The binder covered a surface of a bacterial N-acetyltransferase domain-containing protein made up of a largely hydrophobic helix and loop near the N terminus, a glycine-containing loop with charged side chains, and a helical patch of aromatic and basic residues. All structures and outcomes were computed, so each effect on binding is a prediction rather than a measurement.

Target sequence: MIRIGYNGLNNFKINIMDYKITHQPEQKLFKTEVDGRTAFVEYRLLGDYLDIIHTIVPKPIEGRGIAAALVKAAYDFALANGMKPKATCSYAVRWLERHPEMNADS

Starting binder sequence: SYRRRVRITKRQVAQLRRLAKRIKSPQNAAALLKKVDTAEDEVYDFFDVVEAGSSEEEAERYKENTEEALGLLFLLAMLFIAQ

Predicted structure:
């Protein structure tokens, strides 16, 4: 939800599609809480690859770009740490097809 | 139809990118474009749900959320242009 007031431009800009994503590396999860519900991406490490194996978004918070935000966060982490994206999860496969910049050679 | 709504949302993404060119502040233009990239991912999700033949309830949820997000981005774009 977006709130608008006298400082509305900054608040408006800040709130649109702004999910707080937490990385739990010991559980191999990237997760967020939206409307009291938890969505997450689970990955595994395979050689030089970060492989997304599950993408879980509860139905009540679907269609809000949450899955895409989580997948992006995981792959941004992979690239920042010298790893390459890989997708086993069907959602992540389609996401990578639409973001070829993620597969650019280093 | 939901396919028509998907086509409209794809056009709205393109419209937002054109509006971004009218924003004088490079920082504000970049901020809008980053959000438009995220909204485009949501449009792809809406497209996928429709093409998979998902239930009307699921397709309606994606439509409502996608259209709301794009509507708010049009408002943000106009506020940035007015600056």
């Amino acid at each position: 939800m977006i709130r608008i007031g006298y400082n509305g431009l900054n608040n408006f800009k800040i709130n649109i599609m702004d999910y707080k994503i937490t990385h739990q590396p010991e559980q191999k999860l990237f997760k967020t809480e939206v409307d009291g519900r938890t969505a997450f991406v689970e990955y595994r490490l395979l050689g030089d690859y970060l492989d997304i194996i599950h993408t879980i978004v509860p139905k009540p918070i679907e269609g809000r770009g949450i899955a895409a935000a989580l997948v992006k966060a995981a792959y941004d982490f992979a690239l920042a740490n010298g790893m390459k994206p890989k997708a086993t999860c069907s959602y992540a496969v389609r996401w990578l097809e639409r973001h070829p910049e993620m597969n650019a050679d280093s | 139809s939901y396919r028509r709504r998907v086509r409209i949302t794809k056009r709205q993404v393109a419209q937002l990118r054109r509006l971004a060119k009218r924003i004088k502040s490079p920082q504000n233009a970049a901020a809008l474009l980053k959000k438009v990239d995220t909204a485009e991912d949501e449009v792809y999700d809406f497209f996928d749900v429709v093409e998979a033949g998902s239930s009307e309830e699921e397709a309606e949820r994606y439509k409502e959320n996608t259209e709301e997000a794009l509507g708010l981005l049009f408002l943000l774009a106009m506020l940035f242009i007015a600056q």

The starting binder, which met the target through its second and third helices, served as the first working design.

Y44W was predicted to be strongly deleterious. Binder Tyr44, in helix 2, had rested against target Arg98, and with tryptophan the complex could not be modelled reliably. The larger ring may have been harder to accommodate, although the contacts did not establish this.

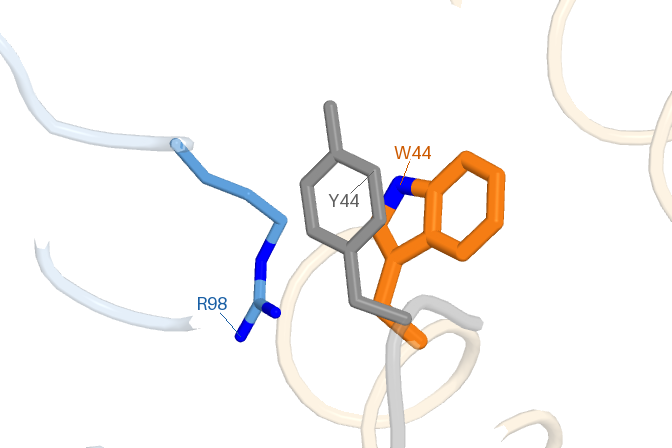
Y44W beside target Arg98, with the old side chain gray, the new one orange and the target blue. The close-ups each come from a single predicted structure, whose polar contacts are dashed; a bond that most other predictions lack is treated as absent in the text.

Predicted binding was greatly reduced by Y62L. In helix 3, binder Tyr62 had lain against target Glu62 and Gly63; the variant had no dependable placement. A flat ring probably covers the exposed backbone at a glycine better than branched leucine does.

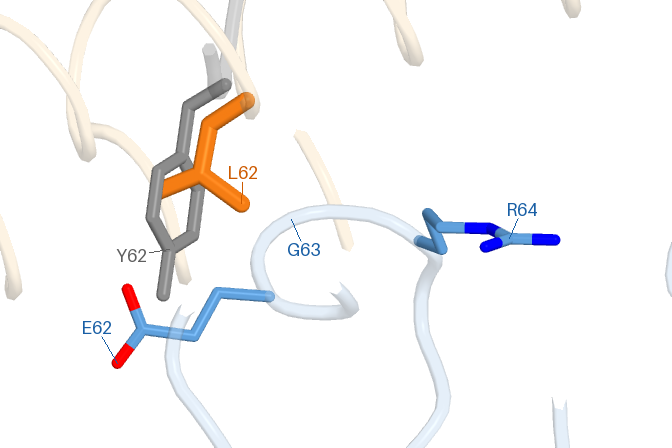
Y62L overlaid on the earlier pose, with target Glu62, Gly63 and Arg64.

D41Q+L75V sharply reduced predicted binding. Binder Asp41 (helix 2) had touched target Ala68 and hydrogen-bonded to His99, while binder Leu75 (helix 3) had contacted target Phe12. The new complex was uncertain, and the effects of the two changes could not be separated.

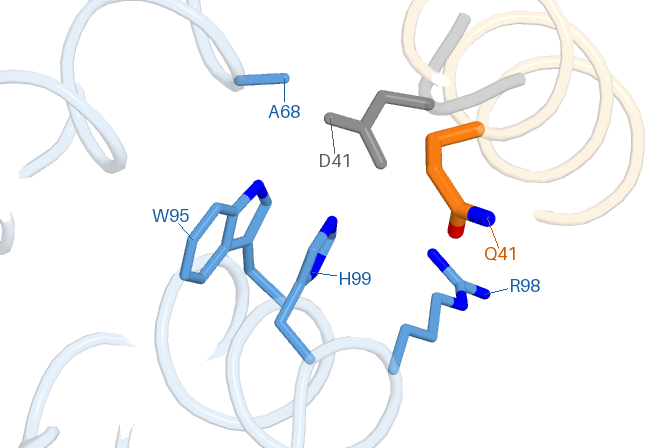
D41Q overlaid on the earlier pose, with target Ala68, Trp95, Arg98 and His99.

For L76F, the prediction was strongly deleterious. Binder Leu76, in helix 3, had nestled among target Phe12, Lys13 and Ile16. No trustworthy pose emerged with phenylalanine, whose rigid ring was perhaps too bulky for that space.

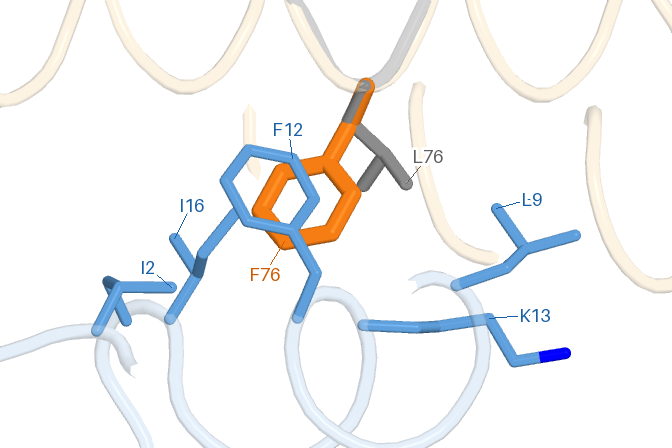
L76F overlaid on the earlier pose, with target residues including Phe12, Lys13 and Ile16.

D41S greatly reduced predicted binding and left the binder's placement unresolved. Serine is shorter than aspartate and uncharged, so it may have been unable to maintain the hydrogen bond to target His99.

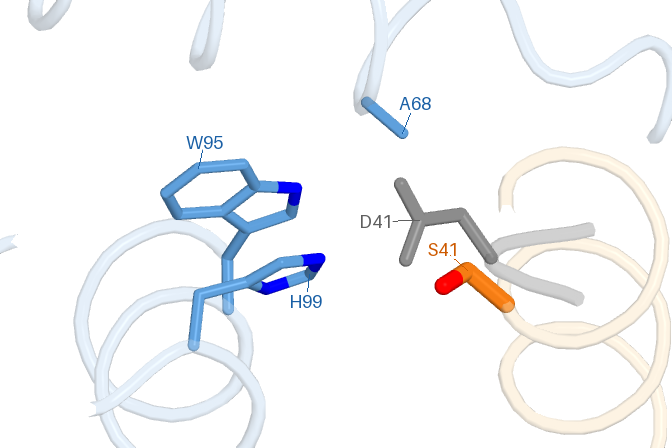
D41S overlaid on the earlier pose, with target Ala68, Trp95 and His99.

E58R greatly improved predicted binding. Binder Glu58, in helix 3, had held a negative charge close to target Glu62, whereas arginine formed a salt bridge with it. Turning repulsion into attraction was the likely cause, and this variant became the working design.

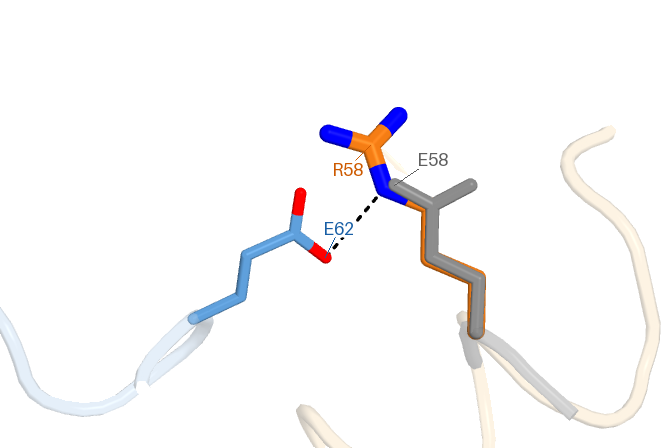
E58R beside target Glu62.

A31L+T38A, both in helix 2, was predicted to be beneficial. Binder Leu31 reached target Ile14, where alanine had made no lasting contact. Meanwhile, binder position 38 lost its contact with target Met17, as did binder Leu72 with target Ile16. The added hydrophobic surface may have outweighed these losses, but neither change was tested alone. Both were carried forward.

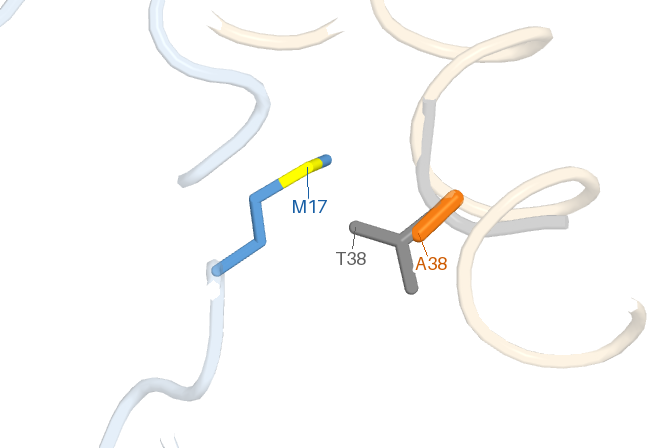
T38A beside target Met17.

With K35Y, predicted binding was much reduced. Binder Lys35, in helix 2, had lain along target Ile14 and Ile16 and hydrogen-bonded to their backbone. The variant could not be placed reliably, plausibly because a stiff ring cannot mimic a flexible chain tipped with an amine.

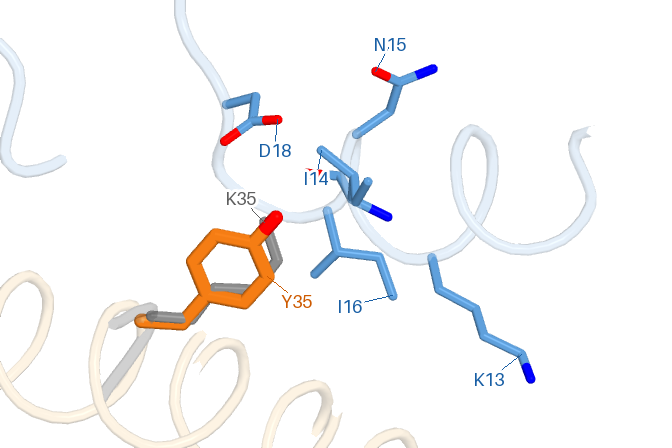
K35Y overlaid on the earlier pose, with target residues including Lys13, Ile14 and Ile16.

K35A was predicted to be highly deleterious. Alanine only grazed target Ile2, Ile14 and Ile16, and the binder moved. Its Tyr2 and Lys10 engaged the target helix bearing Arg98, but its Asp41 lost target His99 and its Glu42 left target Gly63 and Gly65. Together with K35Y, this suggested that the lysine's backbone hydrogen bonds held the binder in register.

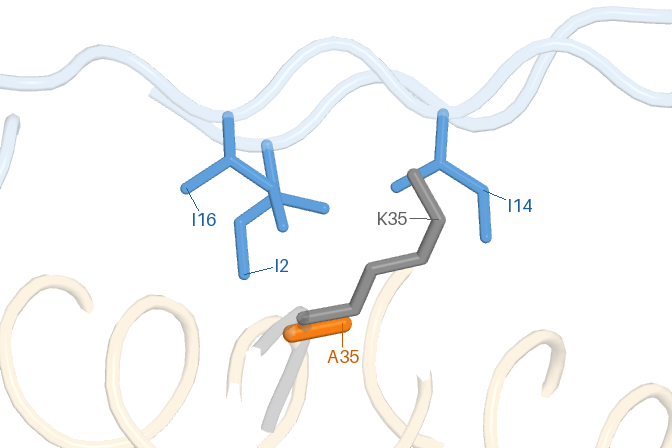
K35A with target Ile2, Ile14 and Ile16, the old binder overlaid on the new pose.

A large reduction in predicted binding followed A39F. Binder Ala39, in helix 2, had sat against target Met17, probably leaving too little room for a phenyl ring. No reliable complex was obtained.

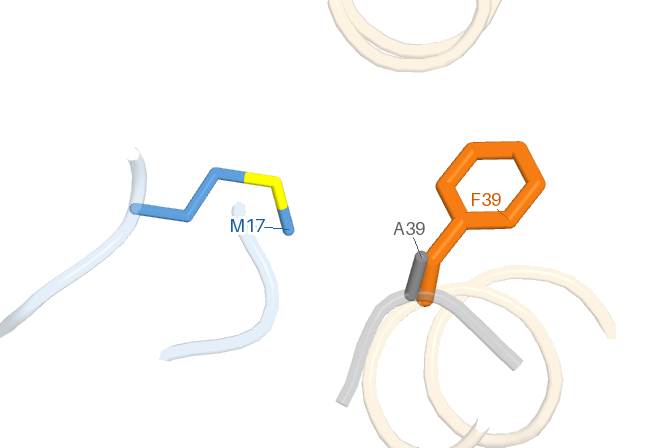
A39F overlaid on the earlier pose, with target Met17.

Predicted binding was improved by E42M. Binder Glu42, in helix 2, had lain against target Gly63, Arg64 and Gly65; methionine kept Arg64 and added Met17. Elsewhere, binder Lys35 parted from target Ile14, and binder Ala69 from target Met17. A flexible nonpolar chain presumably suited the neighbouring target methionine better than a carboxylate did. The change joined the working design.

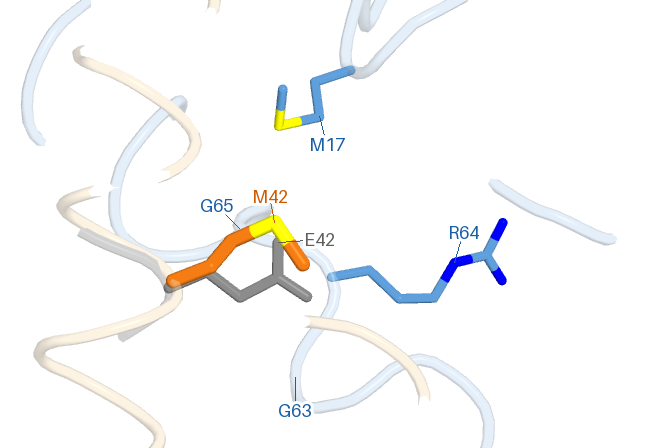
E42M with target Met17, Gly63, Arg64 and Gly65.

R61W was predicted to be strongly deleterious. Binder Arg61, in helix 3, had formed a salt bridge with target Glu62, whereas tryptophan found no consistent partner. The binder shifted, bringing its Asp45 to target Gly63 and Gly65 but breaking the hydrogen bond from its Lys35 to the target Ile16 backbone. The charge pair had apparently helped to position the whole interface.

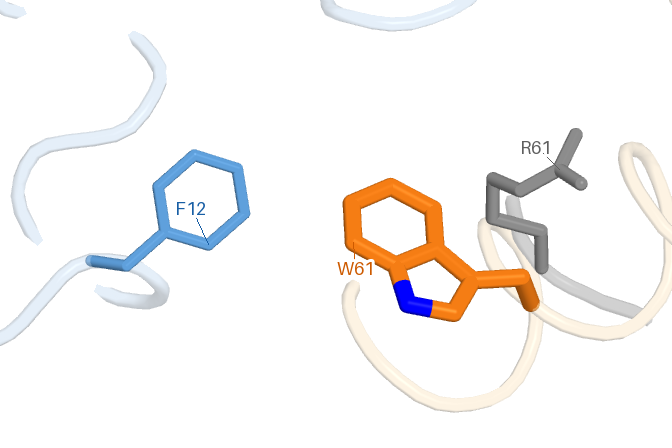
R61W with target Phe12, the old binder overlaid on the new pose.

The A39E+Y62N design showed greatly reduced predicted binding and had no well-defined pose. It put a charge where binder Ala39 had met target Met17 and removed the ring covering target Glu62 and Gly63. Either change could have been responsible.

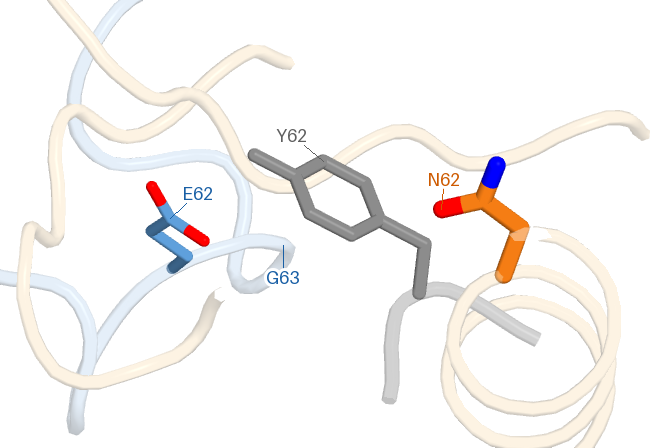
Y62N overlaid on the earlier pose, with target Glu62 and Gly63.

Combining K35Y+Y44W was predicted to be highly deleterious. Binder Trp44 retained contact with target Arg98. In a displaced pose, binder Tyr35 leaned on target Leu9, Phe12 and Lys13, without the hydrogen bonds that lysine had made to the backbone of Lys13 and Ile16. Binder Ala38 and Ala39 also drew away from target Met17, which both touched in the working design. Each change had been unfavorable alone, and pairing them brought no rescue.

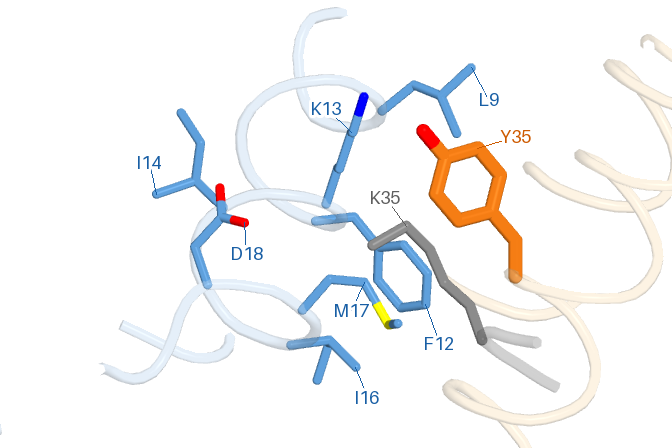
K35Y with target residues including Leu9, Phe12, Lys13 and Ile16.

D45L reduced predicted binding by a wide margin. Binder Asp45, in helix 2, had both touched and hydrogen-bonded to target Tyr91; leucine preserved only the contact. Binder Asp41 also lost a hydrogen bond to target Trp95. Although binder Tyr62 gained one to target Glu62, the result suggested that the target tyrosine needed a polar partner.

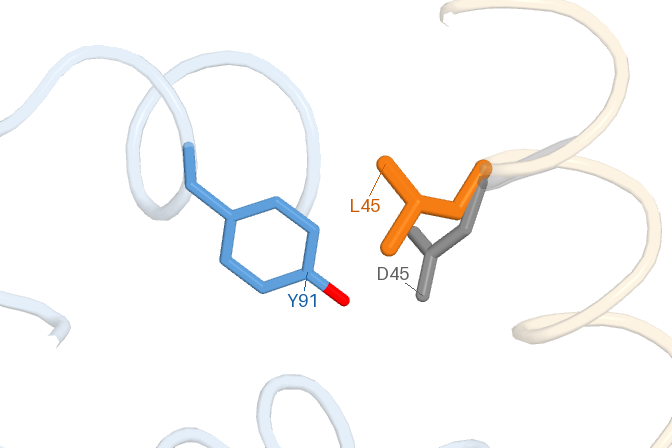
D45L beside target Tyr91.

For D41Y+D48Q, predicted binding was sharply reduced. Binder Tyr41 contacted target Ala68, Trp95 and His99, keeping the hydrogen bond to His99 but not that to Trp95. Further along helix 2, binder Asp48 had formed salt bridges with target Arg94 and Arg98, whereas glutamine scarcely reached Arg94. Losing negative charge beside this basic patch was a plausible cause, though neither change was isolated.

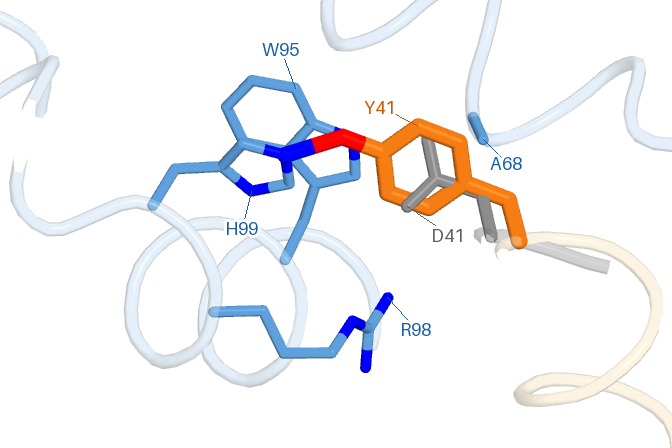
D41Y with target Ala68, Trp95, Arg98 and His99.

D41W+F80D was predicted to be strongly deleterious and gave no credible pose. A bulky ring replaced the carboxylate bonded to target Trp95 and His99, and helix 3 lost Phe80, which had rested on target Lys13. Their separate contributions remained unknown.

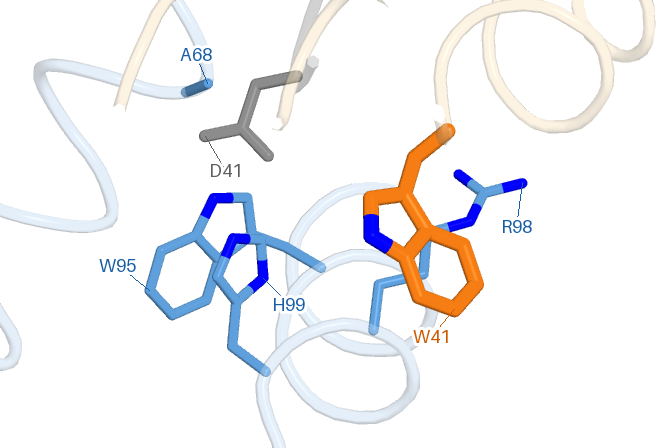
D41W overlaid on the earlier pose, with target Ala68, Trp95, Arg98 and His99.

The best design overall carried A31L+T38A+E42M+E58R. Its interface was modelled with confidence, and its predicted binding was greatly improved over the start.

Final binder sequence: SYRRRVRITKRQVAQLRRLAKRIKSPQNAALLLKKVDAAEDMVYDFFDVVEAGSSEERAERYKENTEEALGLLFLLAMLFIAQ

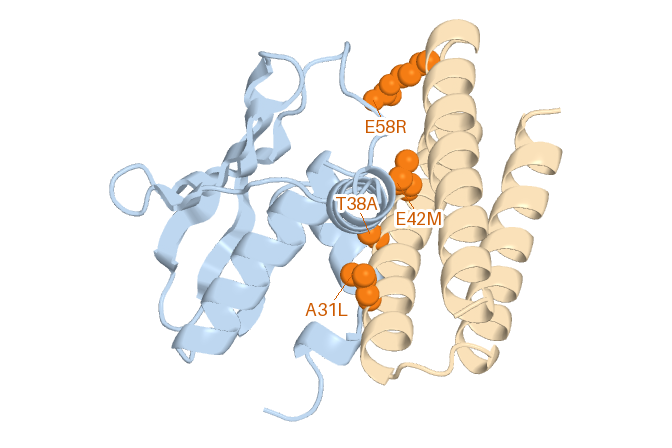
The final complex, with the target pale blue, the binder pale orange and the side chains changed by A31L+T38A+E42M+E58R as orange spheres.

The predictions favored charge complementarity: binder Arg58 and Arg61 opposite target Glu62, and binder aspartates at 41, 45 and 48 facing the target patch from Tyr91 to His99, although position 48 was changed only in a pair. They also favored binder Lys35 for bonding to the target backbone, and tyrosines at binder positions 44 and 62 against target Arg98 and the Glu62 loop, respectively. Along the target stretch from Phe12 to Met17, the preferred binder side chains were nonpolar and matched to the available space: Ala39, Met42, Leu76 and, jointly, Leu31 with Ala38. The features to avoid were an acid at binder position 58, added bulk at 39, 44 or 76, and hydrophobic replacements for side chains that supplied hydrogen bonds or salt bridges.